# Substitutions in a nanobody against the TM_0508 Macro domain

Target, the Macro domain of the uncharacterized *Thermotoga maritima* protein TM_0508: AEVRKELEYKGKKIRIVKGDITREEVDAIVNAANEYLKHGGGVAGAIVRAGGSVIQEESDRIVQERGRVPTGEAVVTSAGKLKAKYVIHTVGPVWRGGSHGEDELLYKAVYNALLRAHELKLKSISMPAISTGIFGFPKERAVGIFSKAIRDFIDQHPDTTLEEIRICNIDEETTKIFEEKFSV

Starting nanobody: QVQLQESGGGLEQAGDSLRLSCAASGLTFSTYTMGWFRQAPGKEREFVAYILPNGVLTYYTNSVKGRFTISRDNAKNTVYLQMNSLKPEDTAVYYCARNKKSTVVVLRQEDAYWGQGTQVTVSS

A model of the two together, with the target as the first chain:
Amino acid sequence: AEVRKELEYKGKKIRIVKGDITREEVDAIVNAANEYLKHGGGVAGAIVRAGGSVIQEESDRIVQERGRVPTGEAVVTSAGKLKAKYVIHTVGPVWRGGSHGEDELLYKAVYNALLRAHELKLKSISMPAISTGIFGFPKERAVGIFSKAIRDFIDQHPDTTLEEIRICNIDEETTKIFEEKFSV
Amino acid sequence: QVQLQESGGGLEQAGDSLRLSCAASGLTFSTYTMGWFRQAPGKEREFVAYILPNGVLTYYTNSVKGRFTISRDNAKNTVYLQMNSLKPEDTAVYYCARNKKSTVVVLRQEDAYWGQGTQVTVSS
Repeated sequence: AEVRKELEYKGKKIRIVKGDITREEVDAIVNAANEYLKHGGGVAGAIVRAGGSVIQEESDRIVQERGRVPTGEAVVTSAGKLKAKYVIHTVGPVWRGGSHGEDELLYKAVYNALLRAHELKLKSISMPAISTGIFGFPKERAVGIFSKAIRDFIDQHPDTTLEEIRICNIDEETTKIFEEKFSV
Repeated sequence: QVQLQESGGGLEQAGDSLRLSCAASGLTFSTYTMGWFRQAPGKEREFVAYILPNGVLTYYTNSVKGRFTISRDNAKNTVYLQMNSLKPEDTAVYYCARNKKSTVVVLRQEDAYWGQGTQVTVSS
């Protein structure tokens, strides 16, 4: 993985990374999930292929027993063969032009992923640019939402054990947009 | 290998509260997801709640959310189910469960050790 930008906010490291999230050596990686936790393609498919079927099996059980995971919410499974201890599945919005609360929903998805890691007392988390792939959320717009959610989380949880928050994307385009536009 | 023993069941009226306890034998209790299932007469065992090892993250089936609270005391190797606002449909045998593997987060019926159960009966 290649660190393209490093920032610090109130003593916490925030890193923009180009790399394969399935190879990240962190306490939790974040999956850009759908409400049904069916991990067929994109980063979700890659996570199950690399981590193994237990991730999908646990995901199926969550939905079977508790219902669909509403957009904006995050749930936790084991990470199988991944180097991470946990996968945090967060559900970002599908872009429908911006008039369906997509900004607020993306904010919630990022915040709740961080909140799960905080609740698990983790030290590090790596997340992709949630919703900006096949869900269609505009990448530059998402950068601001990520920044606000991360800053708000840190402000509201000064005693968190999280020390490092990585934003990890495999493609150059997304990485470059975050590298150029992300600020705290 | 792990022994799970539920207690605290009984006969209650609708609207009452009841607290179930589950004592677990064995080392390393604090590394496992624990939870509760229930089985009403003639029905399959259904999920009620589970709690992750550190006691912070909890999950509930929709019919009990807001009424039931799962907790654990890792020093005492005990998991609890506080049941408030009981309804006749809560009548069931309640089973304590522990994941067989500490690396599995989600409590799954097919991969759990079970207690013998404790009867909860709620009358109108």

The site lies on target helices bearing Glu58, Arg61, Ile62, Arg66, Glu119 and Leu120, and a strand running through Val76. The nanobody meets it mainly with CDR2 and CDR3. All structures and binding effects are model predictions, and experiments might show otherwise.

Numbering is sequential along each chain, not by an antibody scheme. Each variant is built on and compared with the template, the best design so far.

## Phenylalanine in place of Tyr50, aspartate in place of Tyr59

In CDR2, Tyr50 grazes target Ile62, and Tyr59 rests against target Arg66. In summary, the pair is a large predicted setback. No reliable pose emerges, and the substitutions cannot be judged separately.

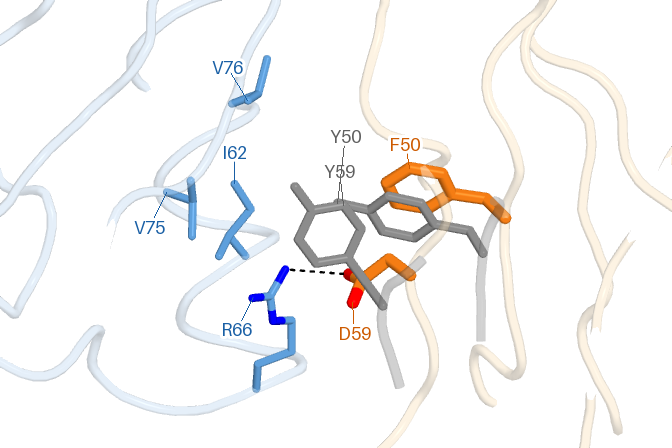
Binder Asp59 and Phe50 with target Ile62, Arg66 and Val76, showing old side chains in gray, new ones in orange and target residues in blue. Only one of the repeated predictions is pictured each time, with dashes for its possible hydrogen bonds; only those that persist from model to model count as bonds in the text.

## Threonine in place of Tyr59

Only the ring lying against target Arg66 is exchanged. The variant shows a large loss of predicted affinity. Its placement is uncertain, but threonine is probably too short to supply the same packing.

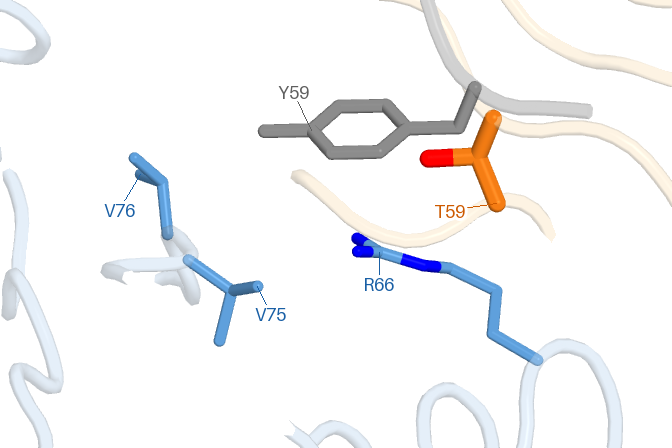
Threonine in place of binder Tyr59, with target Arg66, Val75 and Val76.

## Arginine in place of Asn54

Asn54, in CDR2, hydrogen-bonds to the backbone of target Glu119. Carrying arginine, the binder is severely impaired in predicted binding. No dependable pose results. Although arginine could pair with glutamate, the backbone bond may require a compact side chain.

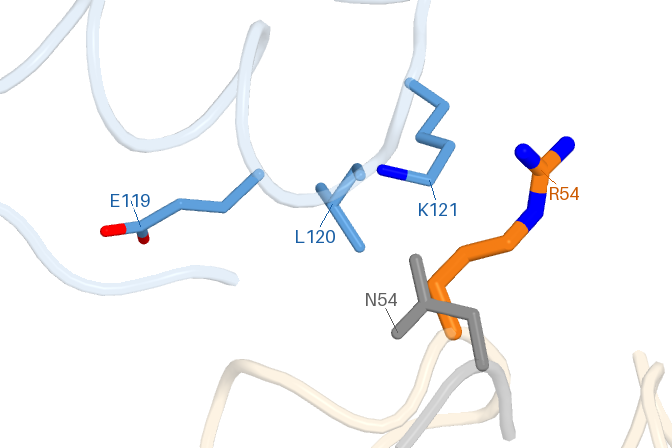
Arginine in place of binder Asn54, with target Glu119, Leu120 and Lys121.

## Phenylalanine in place of Leu52, glycines in place of Val56 and Val104

In CDR2, Leu52 brushes target Leu120 and Val56 lies against target Glu119. Val104, in CDR3, skims target Glu58 and Ser78. These changes leave the modelled hold far looser. The pose is unresolved, and either added bulk or greater loop flexibility could be responsible.

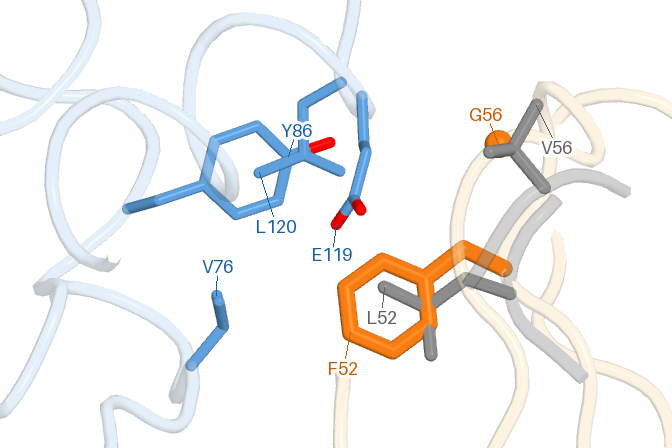
Binder Phe52 and Gly56 with target Val76, Tyr86, Glu119 and Leu120.

## Leucine in place of Val104, isoleucine in place of Val106

Val104 makes only light contact, whereas its CDR3 neighbor Val106 nestles against target Glu58, Arg61 and Ile62 and hydrogen-bonds to Glu58 through its backbone. The variant is predicted to bind worse. Leu104 adds a glancing contact with target Val54. Ile106 keeps the packing but loses the hydrogen bond, suggesting that extra bulk at either position shifts the loop.

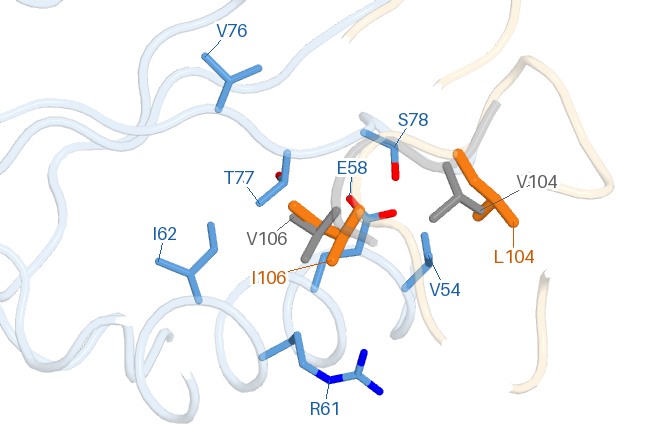
Binder Leu104 and Ile106 with target Val54, Glu58, Arg61 and Ile62.

## Serine in place of Tyr59, isoleucine in place of Val106

Tyr59 covers target Arg66, and Val106 contacts target Glu58, Arg61 and Ile62. Relative to the template, predicted binding deteriorates sharply. No trustworthy pose is found. Serine may fall short as threonine apparently does, though isoleucine could contribute.

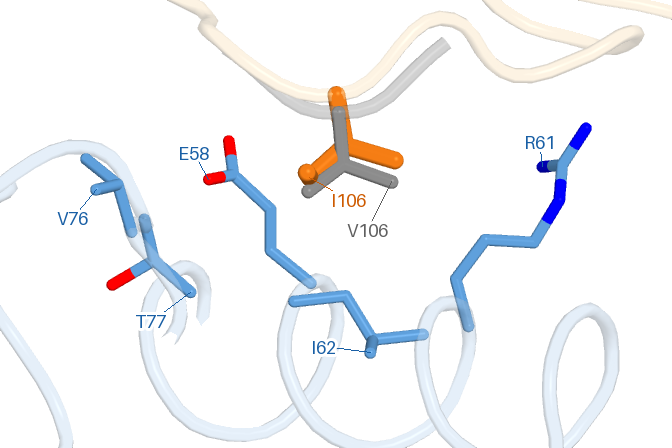
Isoleucine in place of binder Val106, with target Glu58, Arg61 and Ile62.

## Glutamate in place of Tyr59, alanine in place of Thr103, proline in place of Val104

Tyr59 leans on target Arg66, while Thr103 and Val104 in CDR3 both skim target Ser78. The result is a major predicted setback. The complex is poorly defined. A possible charge pair with Arg66 does not rescue this combination, in which proline may also distort CDR3.

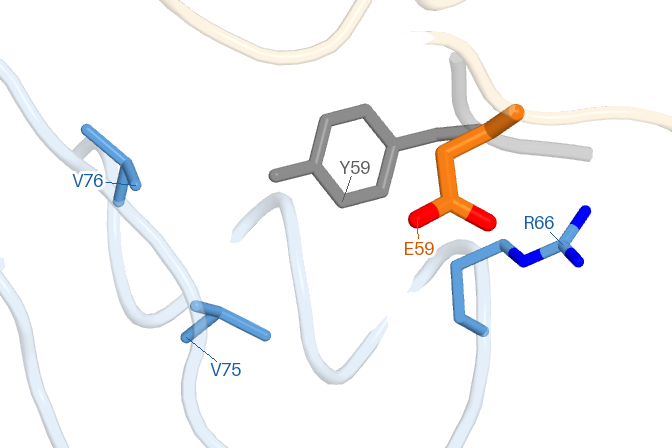
Glutamate in place of binder Tyr59, with target Arg66, Val75 and Val76.

## Aspartate in place of Val106

Val106 fits against target Glu58, Arg61 and Ile62. Predicted affinity falls steeply with aspartate. No credible pose is obtained, plausibly because a carboxylate is costly to bury beside Ile62 and would repel Glu58.

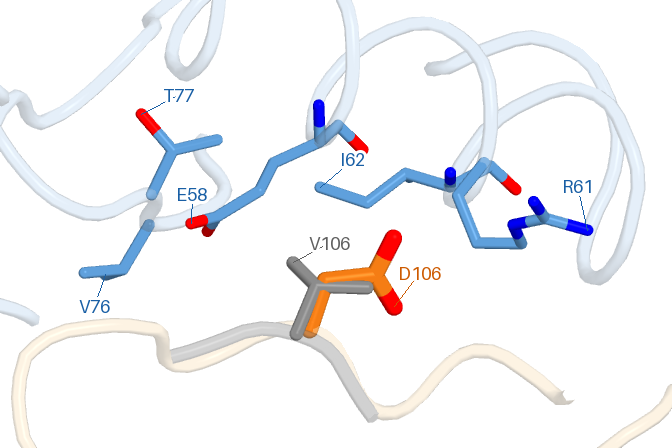
Binder Asp106, laid onto the template's pose, with target Glu58, Arg61 and Ile62.

## Histidine in place of Val106

The same valine, bonded through its backbone to target Glu58, gives way to a polar ring. Carrying histidine, the binder is greatly impaired in modelled binding. Its position is again uncertain. Together, the variants at 106 suggest a snug space suited to a small hydrophobic residue.

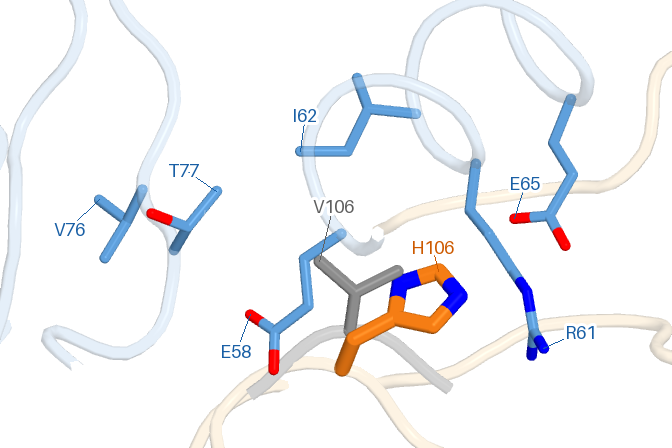
Histidine in place of binder Val106, with target Glu58, Arg61, Ile62 and Glu65.

## Asparagine in place of Thr103, tyrosine in place of Arg108, aspartate in place of Glu110

In CDR3, Thr103 grazes target Ser78, Arg108 forms a salt bridge with target Glu57 and lies against target Arg61, and Glu110 pairs with that arginine. The predicted hold becomes much looser. Without a settled pose, the cause cannot be assigned to any one substitution.

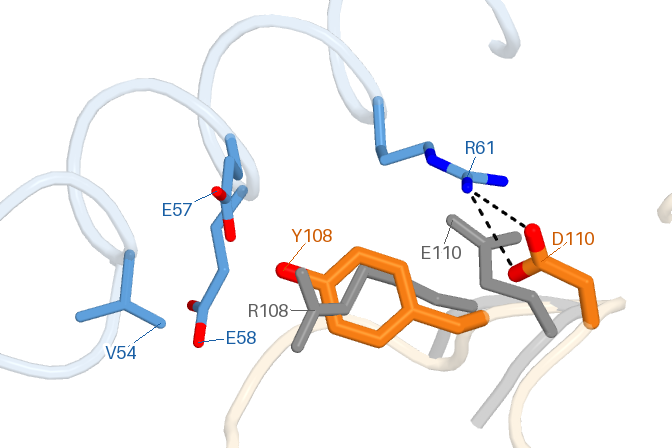
Binder Tyr108 and Asp110 with target Glu57, Glu58 and Arg61.

## Asparagines in place of Lys101 and Arg108

Lys101, in CDR3, has no stable target contact, while Arg108 touches target Glu57 and Arg61. This variant is predicted to bind better and becomes the template. Asn101 remains out of contact, and Asn108 stays against Arg61. The salt bridges from binder positions 108 and 110 both disappear, so the contacts do not explain the gain. Removing positive charge near target Arg61 may help.

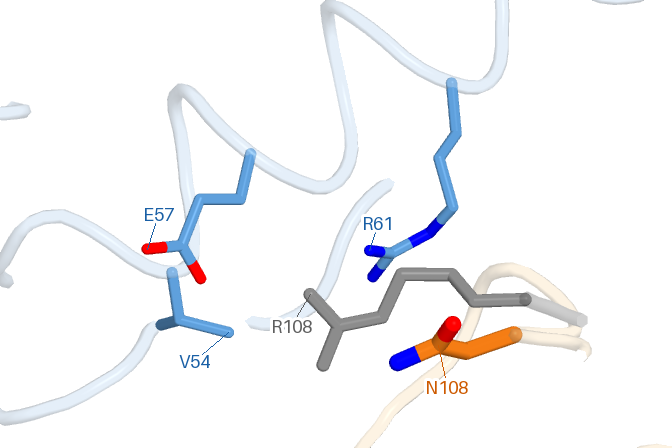
Asparagine in place of binder Arg108, with target Val54, Glu57 and Arg61.

## Phenylalanine in place of Tyr50, histidine in place of Asn54, tyrosine in place of Asn108

Tyr50 brushes target Ile62, Asn54 bonds to the backbone of target Glu119, and Asn108 rests on target Arg61. Predicted binding deteriorates greatly. No reliable pose emerges. Each position has already featured in a large loss, so any could contribute.

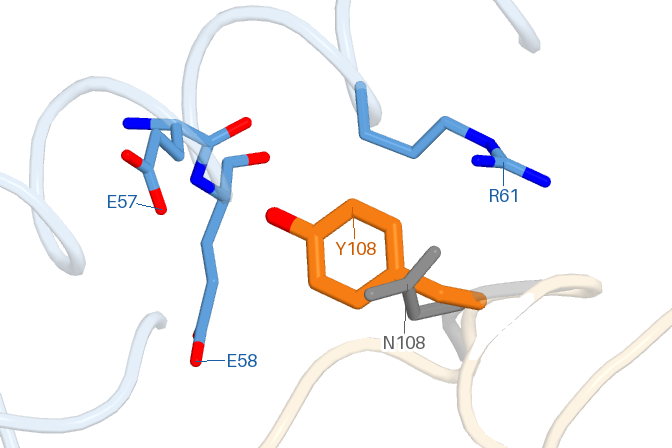
Tyrosine in place of binder Asn108, with target Glu57, Glu58 and Arg61.

## Asparagine in place of Tyr50, glutamate in place of Leu57

Tyr50 lightly touches target Ile62, and Leu57, in CDR2, sits against target Val76, Glu119 and Leu120. The pair amounts to a large predicted setback. The pose is undetermined, but glutamate would seem ill suited to a hydrophobic patch bordered by another glutamate.

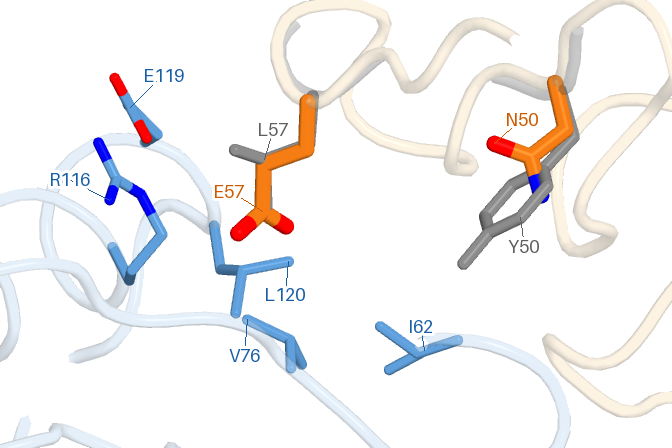
Binder Asn50 and Glu57, laid onto the template's pose, with target Ile62, Val76, Glu119 and Leu120.

## Methionine in place of Tyr59, arginines in place of Val104 and Gln109

Tyr59 contacts target Arg66, Val104 now lies against target Glu58, and Gln109, in CDR3, has no lasting partner. The variant gains predicted affinity and becomes the template.

Met59 reaches target Ile62 as well as Arg66, Arg104 meets target Val54, and binder Asn62 gains a hydrogen bond to the backbone of target Arg66. However, Arg109 approaches the like charge of target Arg61, Val106 loses its backbone bond, and Asn108 loses its packing. Methionine may supply nonpolar reach that the short or acidic replacements lack, although its contribution is not isolated.

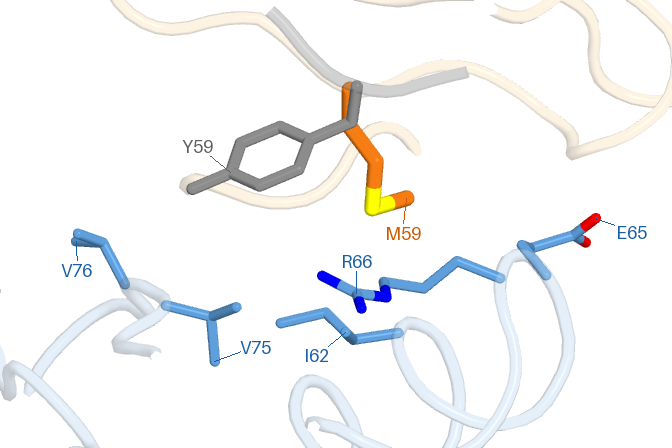
Methionine in place of binder Tyr59, with target Ile62, Arg66 and Val75.

## Glutamine in place of Val56

Val56 rests on target Glu119. Carrying glutamine, the binder is essentially unchanged in predicted binding, and the template stays. Gln56 only skims target Glu119 and Lys121, suggesting that close side-chain packing matters little here.

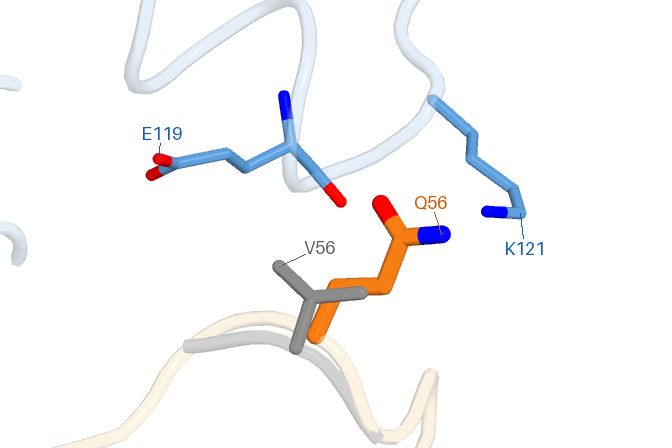
Glutamine in place of binder Val56, with target Glu119 and Lys121.

## Glutamate in place of Val56, tryptophan in place of Leu57

Both original residues contact target Glu119, and Leu57 also contacts target Leu120. The modelled hold is far looser. Glu56 makes a backbone-to-backbone hydrogen bond with Glu119, while Trp57 lies against target Val75, Val76 and Arg116 instead of Leu120. The bulky ring may fit poorly, or the acid may repel Glu119.

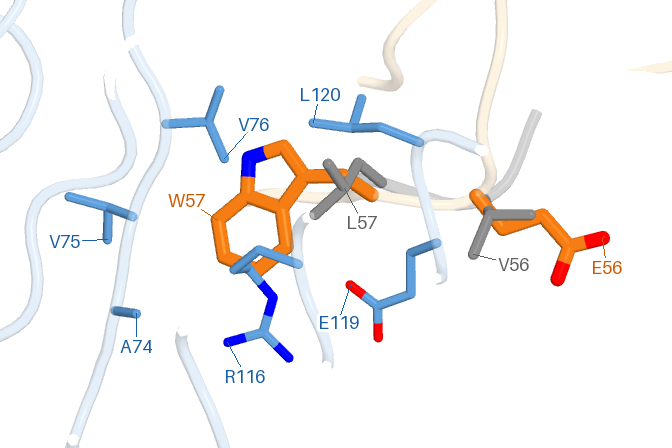
Binder Glu56 and Trp57 with target Val76, Arg116, Glu119 and Leu120.

## Glutamate in place of Arg104

Arg104 lies against target Val54. The glutamate variant is predicted to bind better and becomes the template. Glu104 keeps that contact, adds packing on target Glu58 and forms a salt bridge with target Arg61. Val106 now hydrogen-bonds to both Glu58 and Arg61 through its backbone but no longer packs against Arg61, while Asn108 trades a hydrogen bond to Arg61 for packing. The salt bridge and backbone bonds probably outweigh repulsion from Glu58.

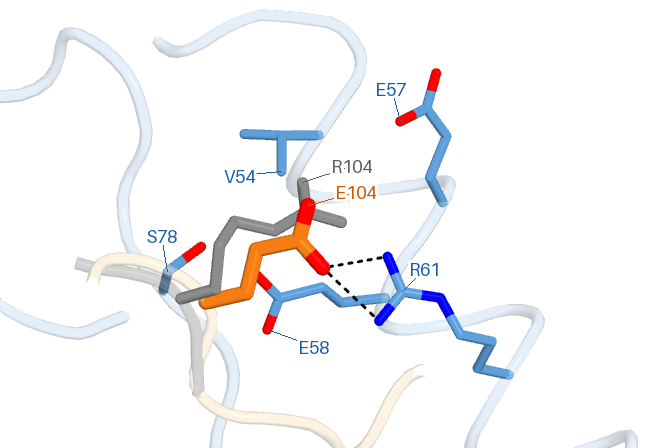
Glutamate in place of binder Arg104, with target Val54, Glu58 and Arg61.

## The final design and what the target favors

The best design carries Met59, Asn101, Glu104, Asn108 and Arg109. It is predicted to bind far better than the starting nanobody, with a confidently modelled interface.

Final sequence: QVQLQESGGGLEQAGDSLRLSCAASGLTFSTYTMGWFRQAPGKEREFVAYILPNGVLTMYTNSVKGRFTISRDNAKNTVYLQMNSLKPEDTAVYYCARNKNSTEVVLNREDAYWGQGTQVTVSS

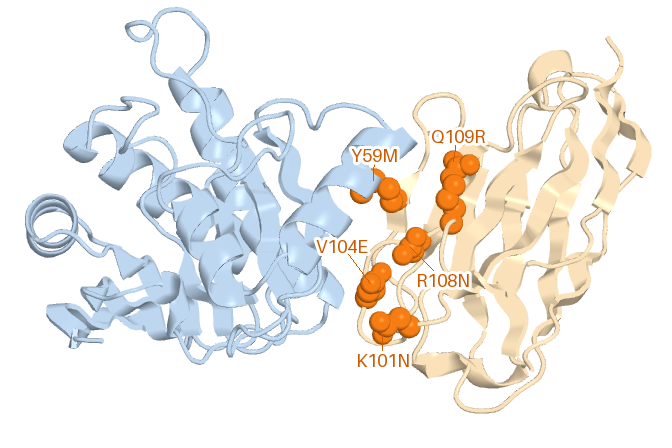
The final complex, with the target in pale blue, the binder in pale orange and side chains that differ from the start as orange spheres.

In CDR3, the predictions favor a small hydrophobic residue at 106, against target Ile62, with its backbone bonded to target Glu58 and Arg61. They prefer glutamate to arginine at 104, where it pairs with Arg61. Asn108 and Arg109, the latter finally paired with target Glu65, are supported only in combination with other substitutions. Binder Val105 packs on target Val76, Thr77, Ser78 and Tyr86, and framework Phe47 on target Glu65, but neither is varied.

In CDR2, the predictions favor compact Asn54 at the backbone of target Glu119, leucine at 57 against target Val76 and Leu120, and methionine or tyrosine at 59 against target Arg66. Position 56 tolerates glutamine. They disfavor threonine at 59, arginine at 54, and aspartate or histidine at 106. On the weaker evidence of combined substitutions, serine or acids at 59, glutamate or tryptophan at 57, tyrosine at 108 and replacements of Tyr50 are also best avoided.